A nanobody against a Bacillaceae DUF2325 protein

The surface this nanobody covered was mostly helical, with a stretch of loop alongside, and it mixed aromatic rings with charged side chains. It belonged to a DUF2325 domain-containing protein from Bacillaceae. The structures and effects described here came from a structural model, so they are plausible predictions that no experiment has verified.

Target sequence: MKTVLIVGGRRNKSFEKKGHEKQFRIMHHPAHVKQKKSKKYFESMIKQSDCIILYTDACSHQNMWDIRELSKSHQKPIVYPKGTGTSQALQLAREALEKKQIC

Starting nanobody: QVQLQESGGGLVQAGGSLRLSCAASGRTFGIAEMGWFRQAPGKEREFVAAIDLSTGKTYDADSVKGRFAISRDNAKNTVYLQMNSLKPEDTAVYYCAAYMLRREGSVEINFLYWGQGTQVTVSS

The two are predicted to dock like this:
């Protein structure tokens, strides 16, 4: 079972419900747009995940750069949904995981 | 492959100014954003400023807001960090970074490049 980390968004219940339908374990860090977290906090969550969904409007620019760096160093694919619903975001995560495995 | 070359660091008195430059070379097509980070001894590397190369939008950390400004040249291959009203706590190694995205269908593959850093020392 693959774990998807979602950074941002306000639809935690929808992510968990639809994630289970797609055989995903969901880790959700819902956005407080102005709340900053340490890089170590995100590293812990990213290490436990297989894929990251990042809503860039939902985190500080510093945290966005931290997550980008951690995604690269831990080889975790990252996707950027744009104003889409929960199902489309999870479909992007599935596609990203499939492309990583093919490579 | 992208290479980043920082320049402009040095020793400066408190209240002074410096301008850092970061030139990107190699396969620079597709760089989406460039930025500056710094690391003081015993501290984590921290974000300083970034610029979105498609829109020109800039971002800066609260600790430097109003004192530092990121900009770019017309060719978008070089970014600058203008540092004014420097304080001893600004002393750090400053790193340039470039973030590149390549789209394959709905999936974006990221590439993150770092420079080797340039020392900035602010004396009291």
């Amino acid at each position: 079972m693959k774990t998807v980390l979602i950074v941002g968004g306000r639809r935690n219940k929808s992510f968990e419900k639809k994630g289970h339908e797609k055989q995903f374990r969901i880790m959700h860090h819902p956005a407080h747009v102005k709340q900053k977290k340490s890089k170590k906090y995100f590293e812990s969550m990213i290490k436990q995940s297989d894929c990251i969904i990042l809503y860039t409007d939902a985190c500080s620019h510093q945290n966005m750069w931290d997550i980008r760096e951690l995604s690269k160093s831990h080889q975790k694919p990252i996707v950027y949904p744009k104003g889409t619903g929960t199902s489309q975001a999870l479909q992007l995560a599935r596609e990203a995981l499939e492309k990583k495995q093919i490579c | 492959q992208v290479q980043l070359q920082e320049s402009g660091g040095g020793l400066v008195q408190a209240g002074g100014s410096l301008r850092l430059s970061c030139a990107a070379s190699g396969r620079t097509f597709g760089i989406a954003e460039m930025g500056w980070f710094r690391q003081a001894p015993g501290k984590e590397r921290e974000f300083v400023a970034a610029i979105d190369l498609s829109t020109g939008k800039t971002y800066d950390a609260d600790s430097v807001k109003g004192r530092f400004a990121i900009s770019r040249d017309n060719a978008k291959n070089t970014v600058y960090l203008q540092m004014n009203s420097l304080k001893p706590e600004d002393t750090a190694v400053y790193y340039c970074a470039a973030y590149m995205l390549r789209r394959e269908g709905s999936v974006e593959i990221n590439f993150l490049y770092w420079g080797q850093g340039t020392q900035v020392t602010v004396s009291s």

Residues were numbered sequentially along each chain, with no antibody numbering scheme. At the start, the binder's E33, F37, F47, A97, Y99 and L112 gathered around the target's W65, while other CDR3 residues reached the target's I78, Y80 and E95. Each mutant was made from the working design, meaning the best so far, and compared with it. Every swap was in the binder.

1. With A97L and S106R, both in CDR3, binding was expected to decrease relative to the starting design. A97 had rested against the target's W65, and S106 had hydrogen-bonded to its E95. The mutant could not be placed reliably on the target, so the effect of either larger side chain remained unclear.

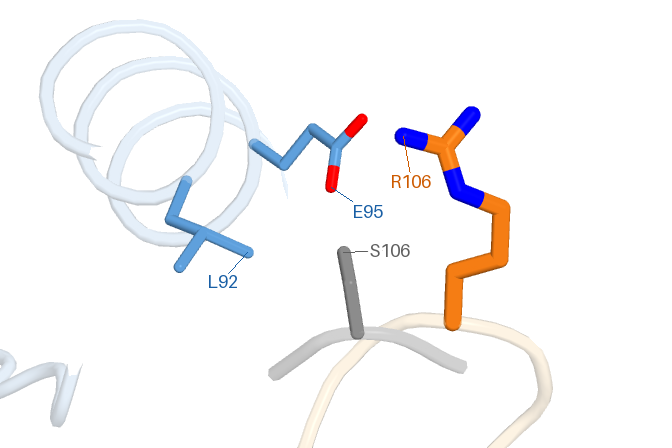
The binder's S106R is shown near L92 and E95, with the old side chain gray, the new one orange and target residues blue. Throughout, dashed lines are the polar contacts of just the one model drawn; the text follows the consensus of the predictions, so the two can differ.

2. One would have expected Y99W, in CDR3, to bind just about as tightly as the working design. Tyrosine had lain against the target's W65 and R68 and hydrogen-bonded to its Y80. Tryptophan touched all three without that bond, perhaps an even trade, and the starting design stayed.

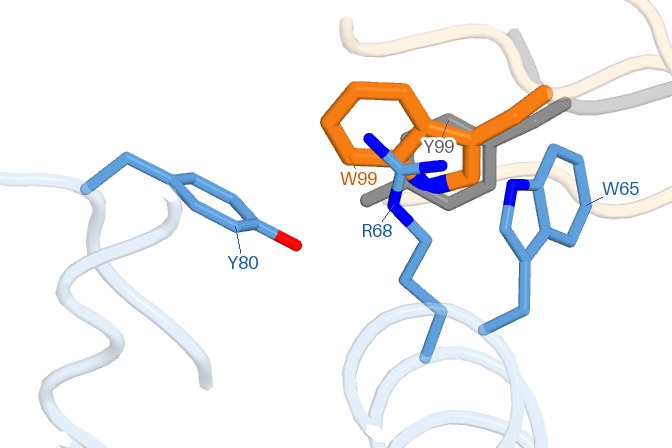
Y99W is shown with the target's W65, R68 and Y80.

3. With Y99W and N110D together, predicted affinity rose far above the working design's. W99 touched the same three residues as before. At CDR3 position 110, asparagine had leaned on the target's I78, whereas aspartate made a salt bridge and a backbone hydrogen bond with K72, and both touched and hydrogen-bonded to Y80. Since Y99W alone had been neutral, the new charge probably drove the gain, at least alongside tryptophan. Both swaps were carried forward.

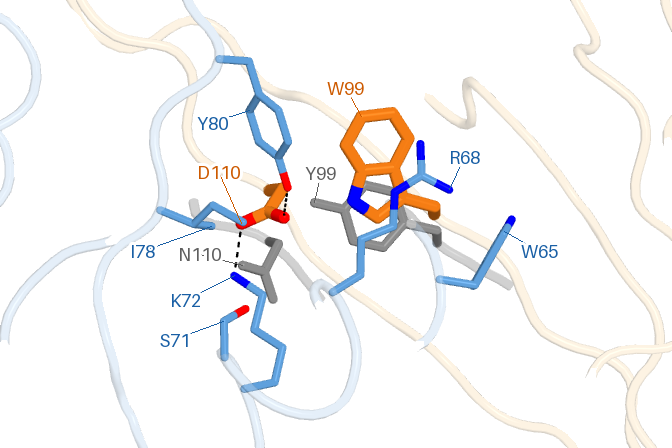
Y99W and N110D are shown with the target's W65, R68, S71, K72, I78 and Y80.

4. A50V in CDR2 and V107N in CDR3 were predicted to roughly preserve affinity. V50 settled against the target's H61 and W65, which alanine had only grazed. N107 gave up valine's contacts with the target's E95 and K99 and merely brushed L92, while the binder's S106 lost its bond to E95. Gains and losses may have cancelled, and neither swap was kept.

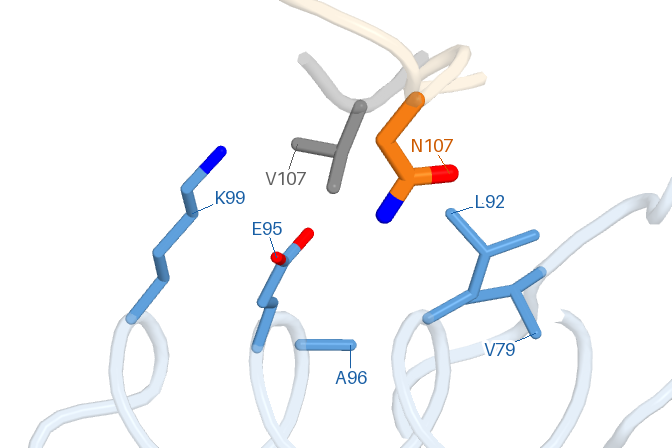
V107N is shown with the target's V79, L92, E95, A96 and K99.

5. In this binder, W99F with D110Q reduced predicted binding. Phenylalanine kept tryptophan's partners, the target's W65, R68 and Y80. Glutamine hydrogen-bonded to S71, Y80 and the backbone of R68, but no longer engaged K72. Neutral bonds may have been a poor substitute for the salt bridge, though the smaller ring could also have mattered.

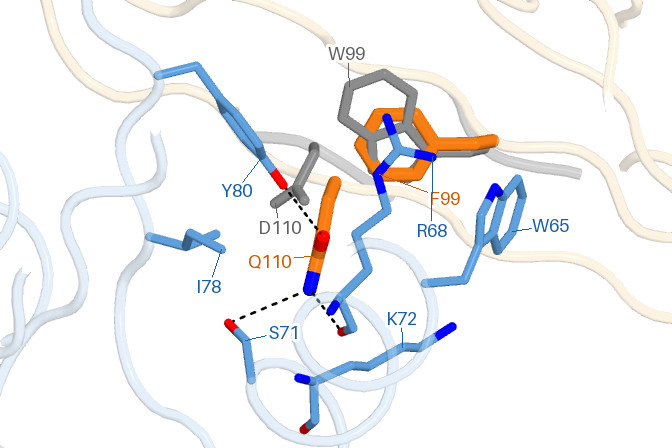
D110Q and W99F are shown with the target's W65, R68, S71, K72, I78 and Y80.

6. If tested, E33D in CDR1 should have come out about level with the working design. The shorter acid lost its hydrogen bonds to the target's H61 and W65, yet still touched W65 and formed the salt bridge with R68. Several other contacts shifted too. The charge pair seemed to matter more than those bonds, and glutamate stayed.

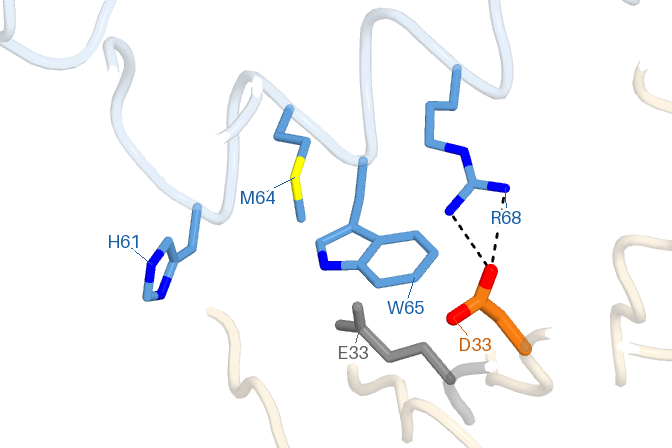
E33D is shown with the target's H61, M64, W65 and R68.

7. Once V107S and L112V were introduced in CDR3, binding was expected to fall sharply. V107 had touched the target's E95 and K99, and L112 had spanned W65, R68, E69 and K72. No dependable arrangement emerged for the mutant. Because position 107 had tolerated asparagine alongside A50V, shortening the leucine was the likelier cause, although it was never tried alone.

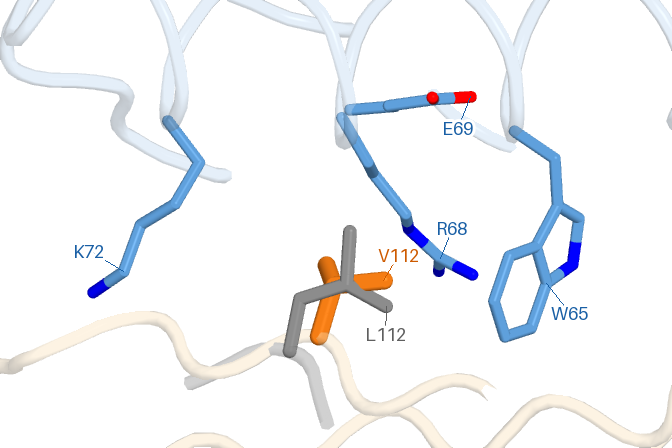
L112V is shown with the target's W65, R68, E69 and K72.

8. One would have expected Y59P, in CDR2, to bind more tightly than the working design. Both residues touched the target's H61, so that contact explained little. Elsewhere, the binder's framework residues R45 and F47 gained backbone hydrogen bonds with the target's Q62, though R45 also approached the like-charged K39, and E33 lost its bond to H61. The compact proline may have let the framework settle differently. It joined the working design.

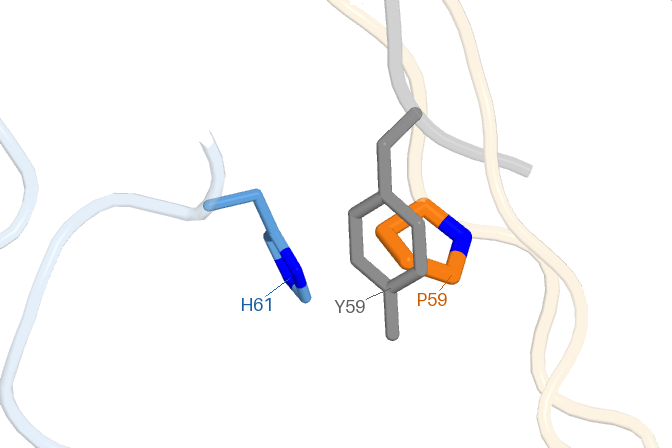
Y59P is shown with the target's H61.

9. With A97P and D110E, affinity probably sank far below the working design's. Proline touched the target's W65, as alanine had. Glutamate kept the hydrogen bonds with K72 and Y80 but lost the salt bridge, despite carrying the same charge. Its extra carbon may have misplaced the carboxylate, and proline may have strained the base of CDR3.

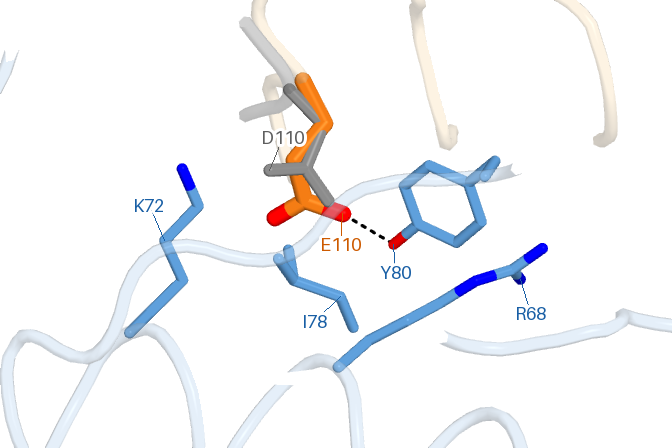
D110E is shown with the target's R68, K72, I78 and Y80.

10. E33M with P59L was predicted to reduce affinity greatly. E33 had touched the target's W65 and paired with R68, while P59 had sat against H61. The model left this mutant's position uncertain. Methionine could not form a salt bridge, a plausible cost, but the proline disappeared in the same step.

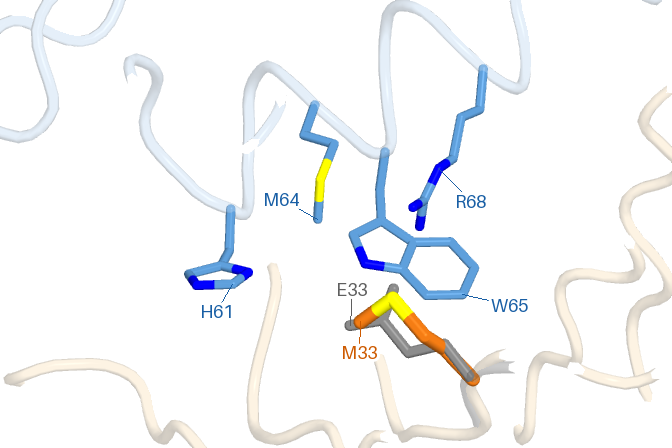
E33M is shown with the target's H61, M64, W65 and R68, the mutant laid onto the earlier design's pose.

11. In the model, A97L with I109D in CDR3 weakened binding. Leucine kept alanine's contact with the target's W65, and aspartate replaced isoleucine's nonpolar contact with K99 by a salt bridge. These contacts did not explain the decline. Every mutant with a larger residue at 97 had fared worse, hinting at limited room, but each carried a second swap.

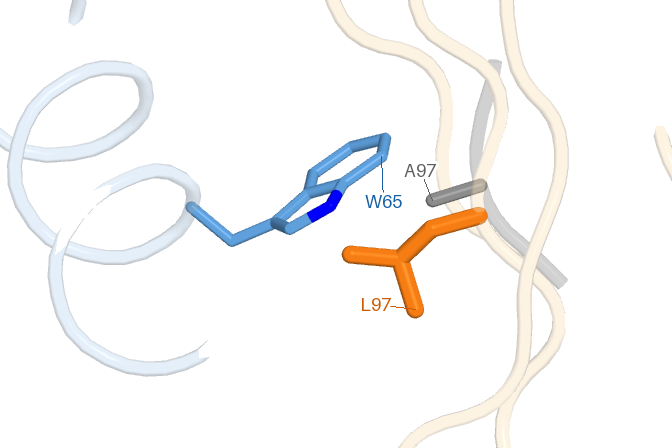
A97L is shown with the target's W65.

12. If tested, W99M should have come out far behind the working design. Methionine still touched the target's W65 and R68 but lost Y80, and the binder's E33 regained hydrogen bonds to H61 and W65 without making up the difference. Given that tyrosine and tryptophan had performed alike, the site appeared to need a broad aromatic ring reaching all three partners.

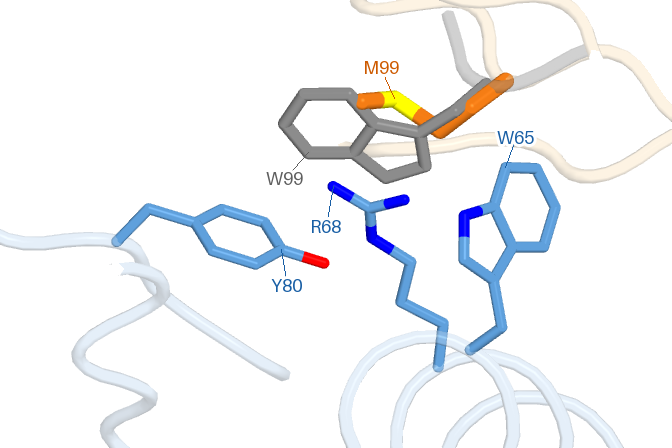
W99M is shown with the target's W65, R68 and Y80.

13. With D110Y alone, binding was expected to decrease steeply. Aspartate had tied together the target's K72 and Y80, and with tyrosine the model found no convincing complex. A bulky, neutral ring seemed ill suited to a spot beside a positively charged lysine where a small acid had fitted.

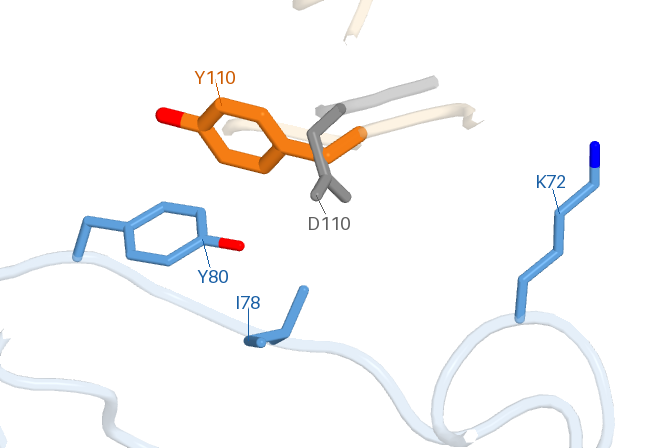
D110Y is shown with the target's K72, I78 and Y80.

14. One would have expected W99D with D110S to bind far more weakly. The swaps removed both the ring lying against the target's W65, R68 and Y80 and the charge paired with K72. The mutant's placement was unreliable, and either loss might have sufficed.

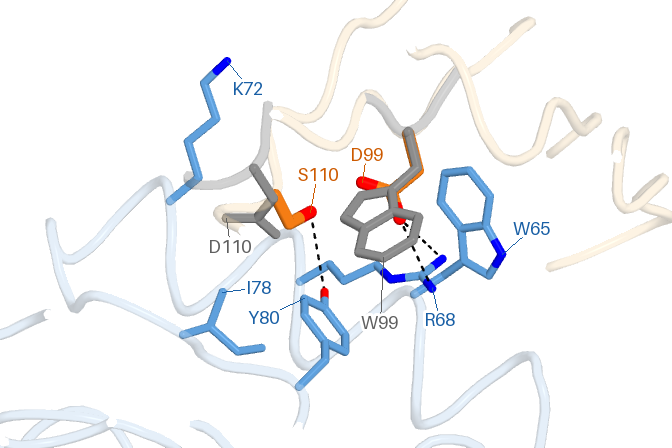
D110S and W99D are shown with the target's W65, R68, K72, I78 and Y80.

15. With E33I and W99Y, predicted affinity dropped far below the working design's. Again no trustworthy complex appeared. Tyrosine had matched tryptophan in an earlier background, so suspicion fell on isoleucine, which could not replace glutamate's salt bridge with the target's R68.

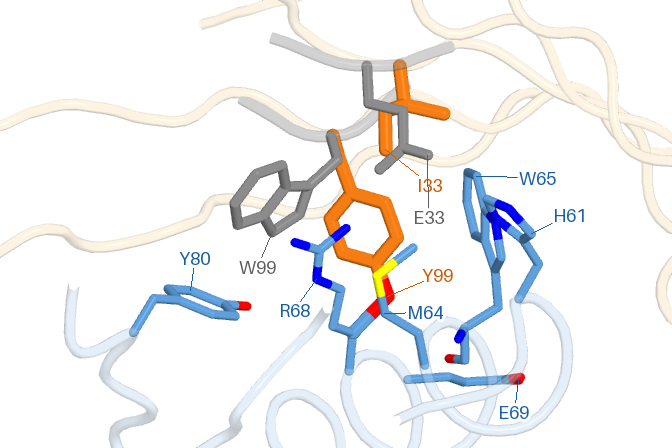
W99Y and E33I are shown with the target's H61, M64, W65, R68, E69 and Y80.

16. M100G and E104D, both in CDR3, were predicted to enhance affinity. Neither residue at 100 touched the target consistently. E104 had made a backbone hydrogen bond with the target's K99, whereas D104 lay against that lysine and formed a salt bridge. The binder's W99 also gained a hydrogen bond to Y80, and its R45 no longer crowded K39. Glycine may have helped the loop adjust, but the two effects were not separated. Both swaps were kept.

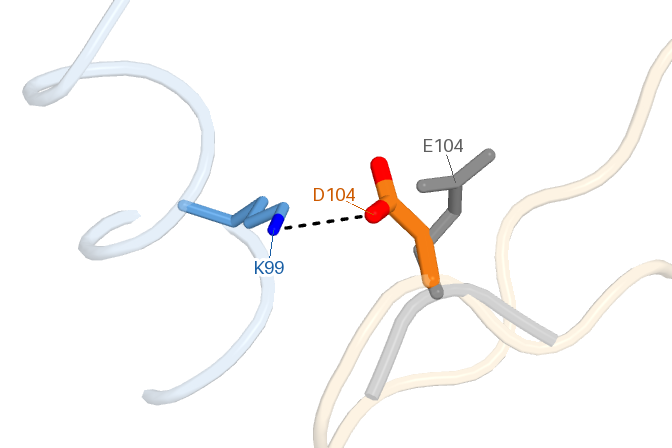
E104D is shown with the target's K99.

The best design overall carried Y59P, Y99W, M100G, E104D and N110D. Its modelled interface was confident, and its predicted binding was far better than at the start.

Final nanobody: QVQLQESGGGLVQAGGSLRLSCAASGRTFGIAEMGWFRQAPGKEREFVAAIDLSTGKTPDADSVKGRFAISRDNAKNTVYLQMNSLKPEDTAVYYCAAWGLRRDGSVEIDFLYWGQGTQVTVSS

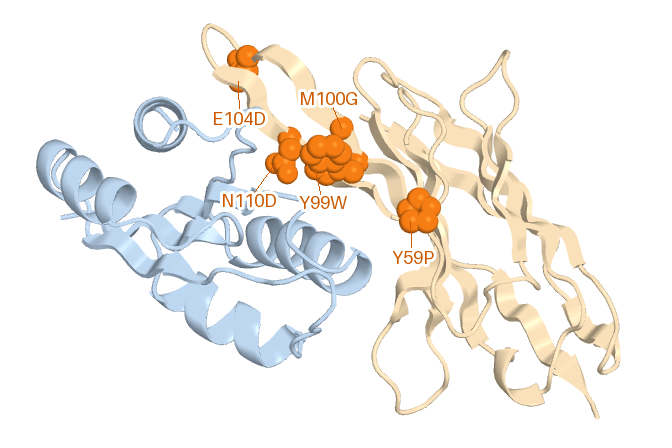
The whole final complex is shown, with the target pale blue, the binder pale orange and side chains that differ from the start as orange spheres.

For this target, the predictions favored a nonpolar cradle around W65, flanked by well-placed acids. On the binder, that meant F37, F47, a small A97, leucine at 112, and tryptophan or tyrosine at 99 reaching the target's W65, R68 and Y80. They favored aspartate at 110 facing the target's K72 and Y80, either acid at 33 facing R68, and proline at 59 beside H61. Aspartate at 104, facing K99, was supported only together with glycine at 100.

The clearest things to avoid were methionine at 99 and tyrosine at 110. Paired swaps also cautioned against a nonpolar residue at 33, a larger one at 97, a shorter one at 112, and a longer or neutral one at 110. A new salt bridge did not guarantee a predicted gain, and the position and reach of each acid seemed to matter as much as its charge.